# Designing a minibinder for a RimJ/RimL acetyltransferase

The target is a RimJ/RimL family protein N-acetyltransferase from Actinomycetes.

Target sequence: MLPRIDAIRTARLVLRPFDADDVEDVWDYQREAVVARYMPWRERDRDEVAAAVRQMVTEDALSGEGDCLSLAVTDPGSGTVIGQVELVWLSETGGLGEIGFVFSPRFQGQGMATEAVRELLRLAFERLGLHRVVGRCVAGNSASAALLRRVGMRQEAHFVEGCLLKGRREDELVFAVLRSEWRRPQK

Starting binder sequence: MNARIRRVLKKDGEKFAKRAGPGATIPDMDEEFEKVVEKHPELLNPALFFAARDKFRREVKEAIARL

Predicted starting complex, target first:
């Protein structure tokens, strides 16, 4: 298990639990059509985002199988939330987890998303002690697929029309990395 | 996923299993899961979407097995 996470600092970022004051920053990126394109939500209004933030505020620990941890990715200079990362504890006995992420388009292209997801993987392998972590996306989400590759994950599957998303059949990609590969993060 | 979402997935899965019966396919389950997502988008996130879909599929299959 993983108790409530304190703030985690990286070279340029702070990852921390969400709080209710994050609604405006989260809405700033979740409202964008380009962000919603491959997500289970449509372009969100502020009330929808407030509901999502209330849920993410509760996702601050991993107490058992099935739990989700959600962390705000923040710029420490401004305190702005520029994205979010998630870790789902898929199987305790199998040592399996799944990651997810959403980042503001305004903060792309500078390696910040890669830095945040690498830190989430460190948490998964070094603190939760997972054996294997997966990341999934629809094939059309090339930015997410590229990020998963950049953090050292290998594509292990392509399911033709394996995902139904907002009424559309999409191809689904599965990426994975093992703890043994994490300890030797090359390429 | 929190207890509320787990309860929703179990309840809606059981309801669909009774309606669709043992002939329900994975695509059928995913169509039903889309309705759950429409009702609870504020409770789902990118990682939870796939995990919740897989749990919903399992709940349907288990409920069918009890028919």

All structures and outcomes here are computed predictions, and none has been checked by experiment.

## Design 1

Q: Would changing the binder's phenylalanine 49 and phenylalanine 50 to tryptophan give a better binder than the starting one?

A: Yes, a better binder is predicted. Both sit in helix 3. Trp49 keeps the old contacts with target Pro40 and Leu165, while Trp50 keeps target Arg136 and Glu172 and adds Cys137 and Cys163. The broader rings may cover more surface, though neither can be credited alone. This becomes the working design.

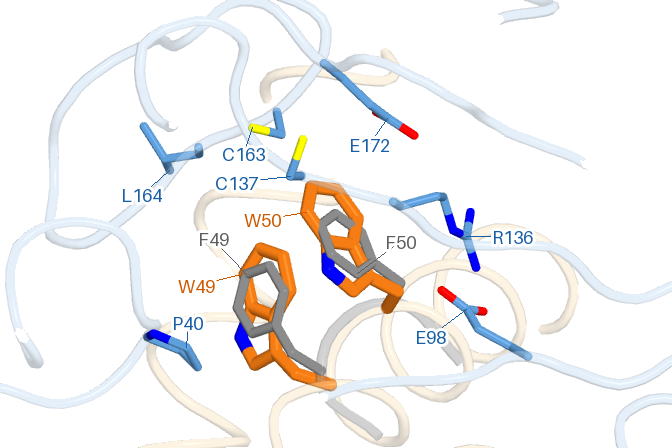
Phenylalanines 49 and 50 to tryptophan, with old side chains gray, new ones orange, and target residues including Pro40, Arg136, Cys137 and Cys163 blue. Here and below, any dashes link polar atoms that lie close in one sampled model; the text counts only contacts that most of the models share.

## Design 2

Q: Is the arginine 7 to glutamate variant a stronger binder?

A: No, it is predicted to bind about as well. Neither side chain at this helix 1 position holds a lasting contact with the target, which probably explains why reversing the charge matters so little. Arg7 stays.

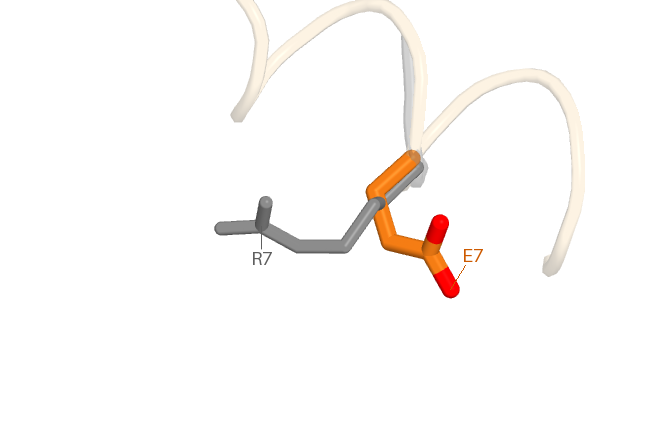
Arginine 7 to glutamate, with no target residue near enough to draw.

## Design 3

Q: Frankly, is asparagine 45 to glutamine bad news for binding?

A: No, good news: predicted binding rises. In the loop before helix 3, Asn45 rests against target Glu86, whereas Gln45 hydrogen-bonds to both Glu59 and Glu86. Glutamine carries the same amide on a chain one carbon longer, which likely brings it within reach of these carboxylates. Next door, binder Pro46 trades target Met39 and Glu86 for Gly100 and Phe101. Gln45 joins the tryptophans in the working design.

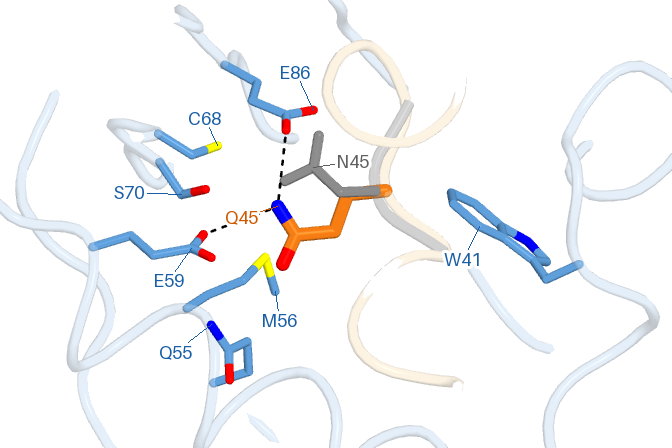
Asparagine 45 to glutamine, near target Trp41, Met56, Glu59 and Glu86.

## Design 4

Q: Is there any binding benefit from arginine 6 to threonine?

A: Neither benefit nor harm is predicted. Arg6, in helix 1, only grazes target Glu65, Gly66 and Asp67, and threonine makes no lasting contact. Simply being near those acidic residues apparently earns the arginine little. The working design is unchanged.

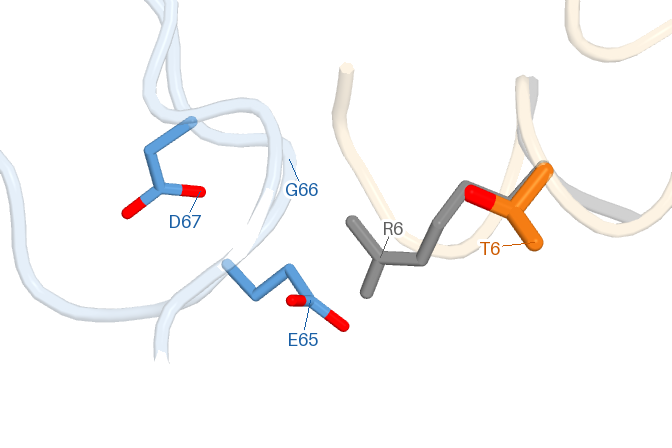
Arginine 6 to threonine, beside target Glu65, Gly66 and Asp67.

## Design 5

Q: What does alanine 47 to tyrosine do to binding?

A: It greatly impairs predicted binding. At the start of helix 3, Ala47 nestles against target Glu86, Glu98 and Ile99, with its backbone hydrogen-bonded to Glu86. Tyrosine lies against target Cys68, Glu86 and Val88 and bonds to Glu59, but the backbone bond disappears, as do binder Gln45's bonds to target Glu59 and Glu86. The ring seems too large for alanine's place and disrupts its neighbour. Ala47 stays.

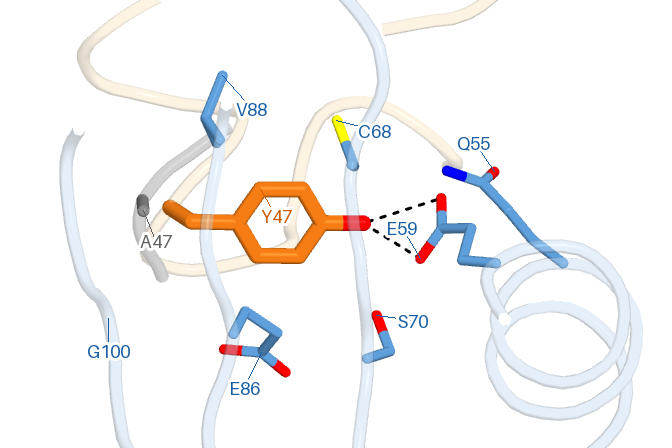
Alanine 47 to tyrosine, among target Glu59, Cys68, Glu86 and Val88.

## Design 6

Q: Is the variant with lysine 11 to arginine and tryptophan 50 to phenylalanine predicted to be the better binder?

A: No, it is predicted to be comparable. Position 11, in helix 1, has no lasting target contact either way. Phe50 keeps target Arg136 and Glu172 but gives up Cys137, Val138 and Cys163, while binder Trp49 picks up Cys163. This suggests that tryptophan's extra reach at 50 is dispensable with Trp49 and Gln45 present. The working design keeps Lys11 and Trp50.

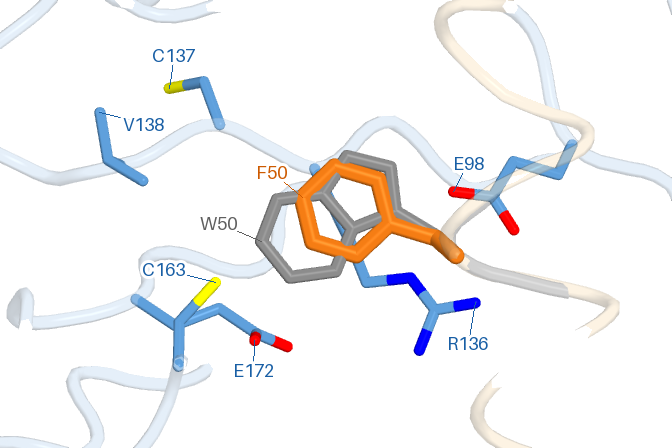
Tryptophan 50 to phenylalanine, with target Arg136, Cys137, Val138, Cys163 and Glu172.

## Design 7

Q: Would glutamate 31 to glutamine, together with proline 46 to threonine, give a better binder than the working design?

A: No, an equivalent binder is predicted. In helix 2, Gln31 still touches target Leu164 but, being uncharged, loses the salt bridge to Arg169. In the loop, Thr46 retains proline's contacts with target Trp41 and Gly100, leaves Val102, and hydrogen-bonds to Glu86 and the Phe101 backbone. The changes may each be neutral or may cancel. Neither is kept.

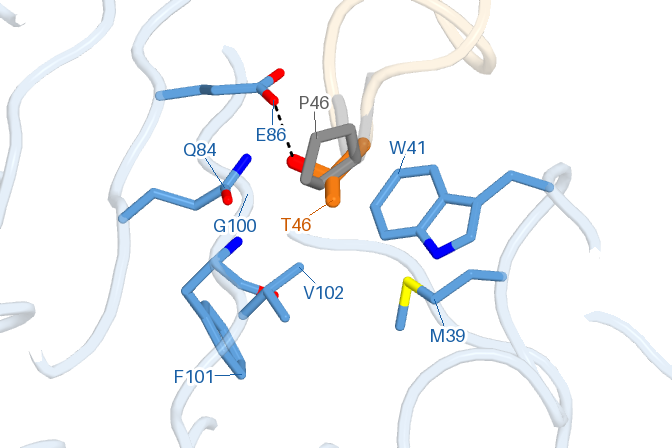
Proline 46 to threonine, among target Trp41, Glu86, Gly100, Phe101 and Val102.

## Design 8

Q: Is the variant with alanine 47 to glutamine and aspartate 54 to asparagine a stronger binder?

A: No, it is predicted to be weaker. Gln47 preserves alanine's contacts and adds a hydrogen bond to target Glu98, but binder Gln45 loses its bond to target Glu86. Further along helix 3, neutral Asn54 only brushes target Arg136, where aspartate forms a salt bridge. Either loss could be responsible, and both changes are dropped.

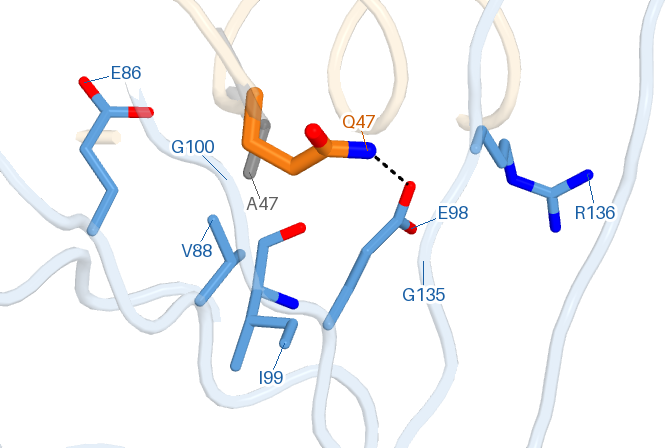
Alanine 47 to glutamine, near target Glu86, Glu98, Ile99 and Gly100.

## Design 9

Q: Is proline 27 to valine bad news for binding?

A: No, the prediction is neutral. Pro27, in helix 2, hardly reaches target Arg169. Valine settles against that arginine, but binder Glu31 loses its salt bridge to it. Both effects may simply be small. Pro27 stays.

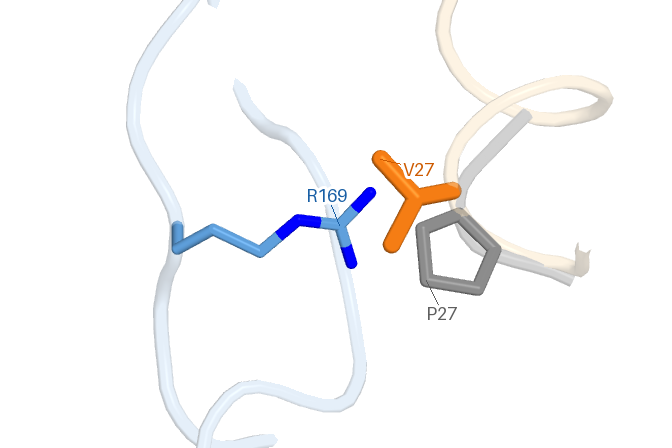
Proline 27 to valine, beside target Arg169.

## Design 10

Q: Any binding benefit from glutamate 31 to tyrosine?

A: No predicted benefit, and no harm. Like glutamate, tyrosine leans on target Leu164, but it cannot form the salt bridge to Arg169. Together with designs 7 and 9, this suggests the bridge contributes little. The working design keeps Glu31.

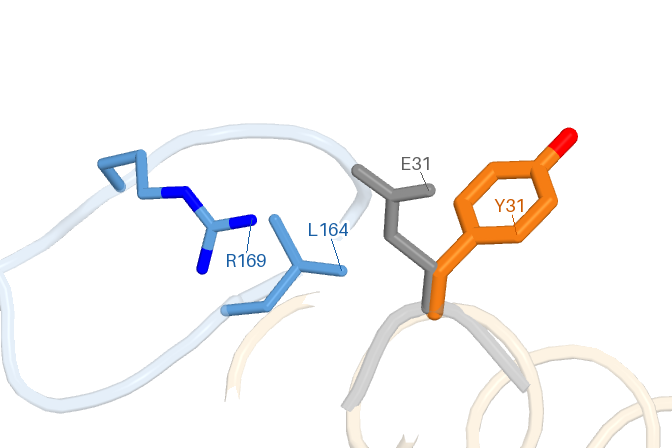
Glutamate 31 to tyrosine, with target Leu164 and Arg169.

## Design 11

Q: What do proline 41 to glutamate and proline 46 to tyrosine do to binding?

A: Together they impair predicted binding. Loop position 41 only skims the target with either residue. Tyr46 leaves proline's place against target Trp41, Gly100, Phe101 and Val102 for Met39 and Pro40. It gains hydrogen bonds to target Glu86 and the Arg136 backbone, but binder Gln45 loses its bonds to target Glu59 and Glu86. The ring may not fit, and removing prolines may also loosen the loop. Both prolines stay.

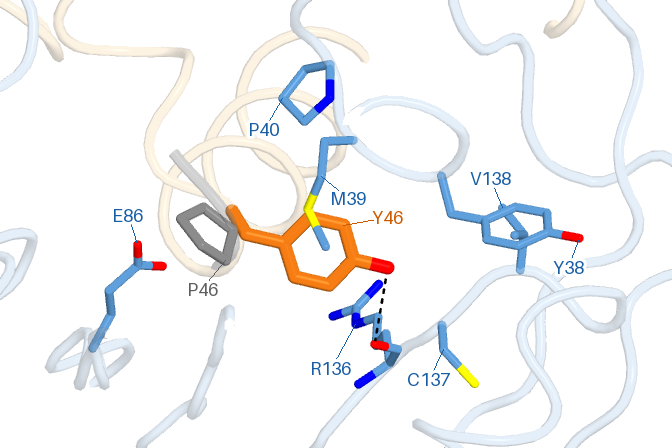
Proline 46 to tyrosine, near target Met39, Pro40, Glu86 and Arg136.

## Design 12

Q: Is the proline 46 to leucine variant predicted to be the better binder?

A: No, it is predicted to be far worse. The variant cannot be placed reliably on the target, so there are no new contacts to explain the result. Compact proline may fit against target Trp41 and Gly100 to Val102 where leucine cannot. That agrees with design 7's threonine, although size is unlikely to be everything, since design 11 suffers less with the larger tyrosine. Pro46 stays.

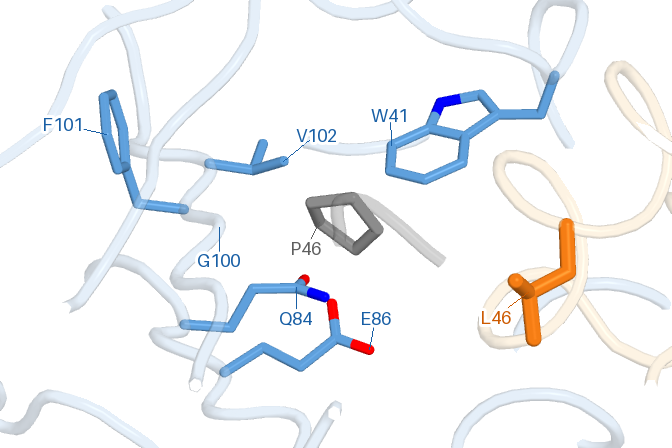
Proline 46 to leucine, overlaid on the working design's pose among target Trp41, Glu86, Gly100, Phe101 and Val102.

## Design 13

Q: Would ordering glutamate 34 to tyrosine with glutamine 45 to histidine give a better binder?

A: No, a much worse one is predicted. In helix 2, Glu34 touches target Leu164 and hydrogen-bonds to the backbone of Lys166 and Gly167. Tyrosine exchanges all of that for contact with target Pro40. His45 still bonds to target Glu59 and touches Met56, but merely rests against Glu86. Losing hydrogen bonds at separate sites plausibly explains the drop, though each change's share is unknown. Neither is kept.

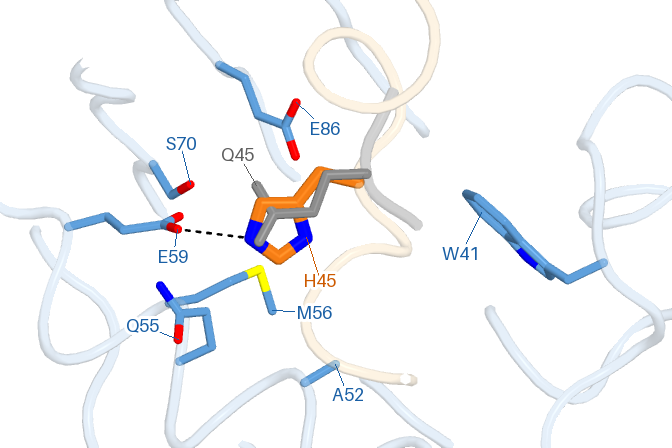
Glutamine 45 to histidine, near target Met56, Glu59 and Glu86.

## Design 14

Q: Is the variant with alanine 51 to glutamine and aspartate 54 to glycine a stronger binder?

A: No, it is predicted to be much weaker. Ala51 lightly touches target Val88, Leu90, Glu98 and Arg136, whereas glutamine presses against Leu90. Gly54 forfeits the salt bridge to target Arg136, and its flexibility may also destabilize helix 3. Design 8 loses the same bridge, hinting that it matters, but neither design isolates it. Ala51 and Asp54 stay.

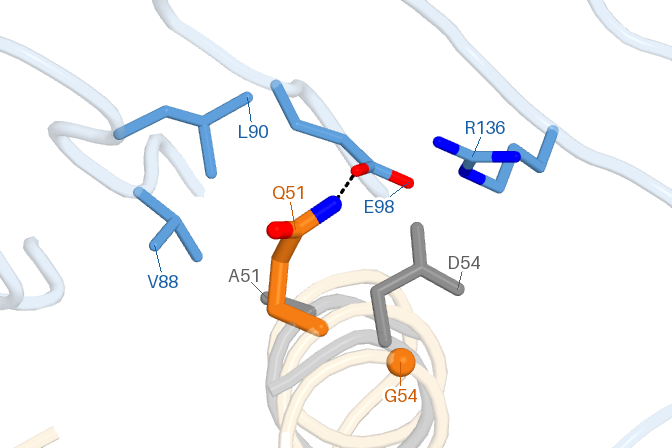
Alanine 51 to glutamine and aspartate 54 to glycine, with target Val88, Leu90, Glu98 and Arg136.

## Design 15

Q: Are leucine 44 to methionine and alanine 47 to aspartate bad news for binding?

A: Yes, predicted binding suffers. In the loop, Met44 keeps leucine's contacts with target Pro40 and Trp41, but its backbone no longer bonds to target Arg44. Asp47 gains bonds to the target backbone at Leu87 and Val88, yet puts a negative charge beside Glu86, which loses its bond to binder Gln45. Charge repulsion is a plausible contributor. Both changes are dropped.

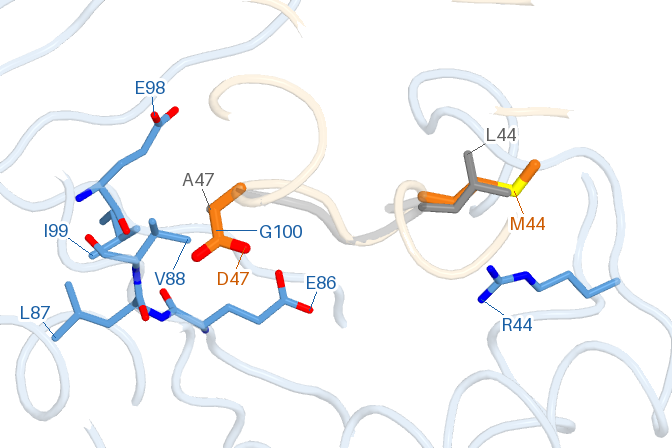
Leucine 44 to methionine and alanine 47 to aspartate, near target Arg44, Glu86, Leu87 and Val88.

## Design 16

Q: Any binding benefit from tryptophan 49 to leucine with tryptophan 50 to glutamine?

A: None, the pair is a predicted liability. Leu49 keeps target Pro40 but swaps Leu165 for Trp41. Gln50 touches only target Arg136, losing its backbone bond there and the contacts with Cys137, Val138, Cys163 and Glu172. Binder Glu34 also lets go of target Leu164 and Gly167. Since phenylalanine serves at 50 in design 6, this surface seems to favor aromatic rings at one or both positions. The tryptophans stay.

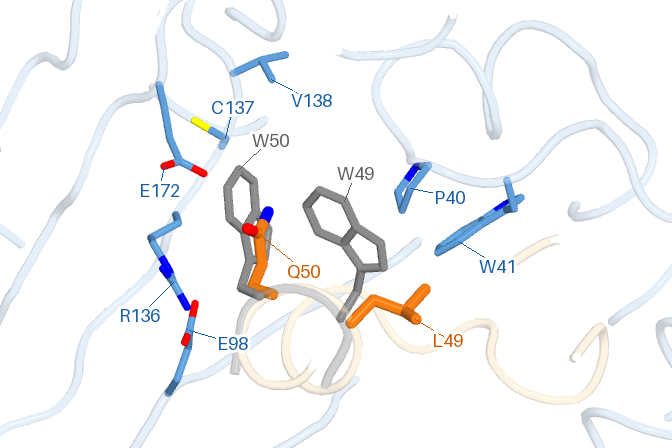
Tryptophan 49 to leucine and tryptophan 50 to glutamine, with target Pro40, Trp41, Arg136 and Glu172.

## What this target wants

The best design by prediction is design 3, which carries asparagine 45 to glutamine and phenylalanines 49 and 50 to tryptophan. It is expected to bind better than the starting design, and its interface is modelled with confidence.

Final sequence: MNARIRRVLKKDGEKFAKRAGPGATIPDMDEEFEKVVEKHPELLQPALWWAARDKFRREVKEAIARL

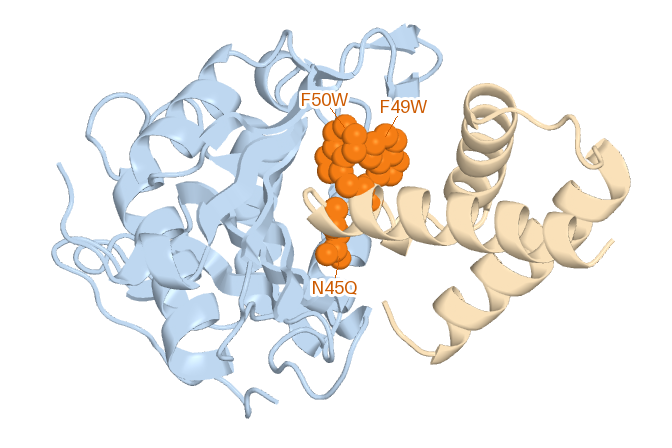
The whole final complex, with the target pale blue, the binder pale orange, and side chains that differ from the start as orange spheres.

The predictions favor an interface centered on binder residues 44 to 54, where the loop runs into helix 3. Position 45 does best with glutamine, a hydrogen-bond donor long enough to reach target Glu59 and Glu86. Position 46 favors a compact residue, proline or perhaps threonine, and position 47 favors small, uncharged alanine. Aromatic rings suit the next stretch: tryptophan at 49 against target Pro40 and Leu165, and tryptophan or phenylalanine at 50 against target Arg136 and Glu172.

Binder Asp54, paired with target Arg136, and binder Glu34, bonded to the target backbone at Lys166 and Gly167, also look worth keeping, though the evidence comes from paired changes. Binder positions 6, 7, 11, 27 and 31 appear indifferent to the substitutions tried.

The predictions disfavor leucine at 46 and tyrosine at 47 most clearly. Paired changes also caution against tyrosine at 46, glutamine or aspartate at 47, and removing both aromatic rings at 49 and 50. Every design that loses the hydrogen bond between binder Gln45 and target Glu86 is predicted to bind worse, whatever new contacts it gains.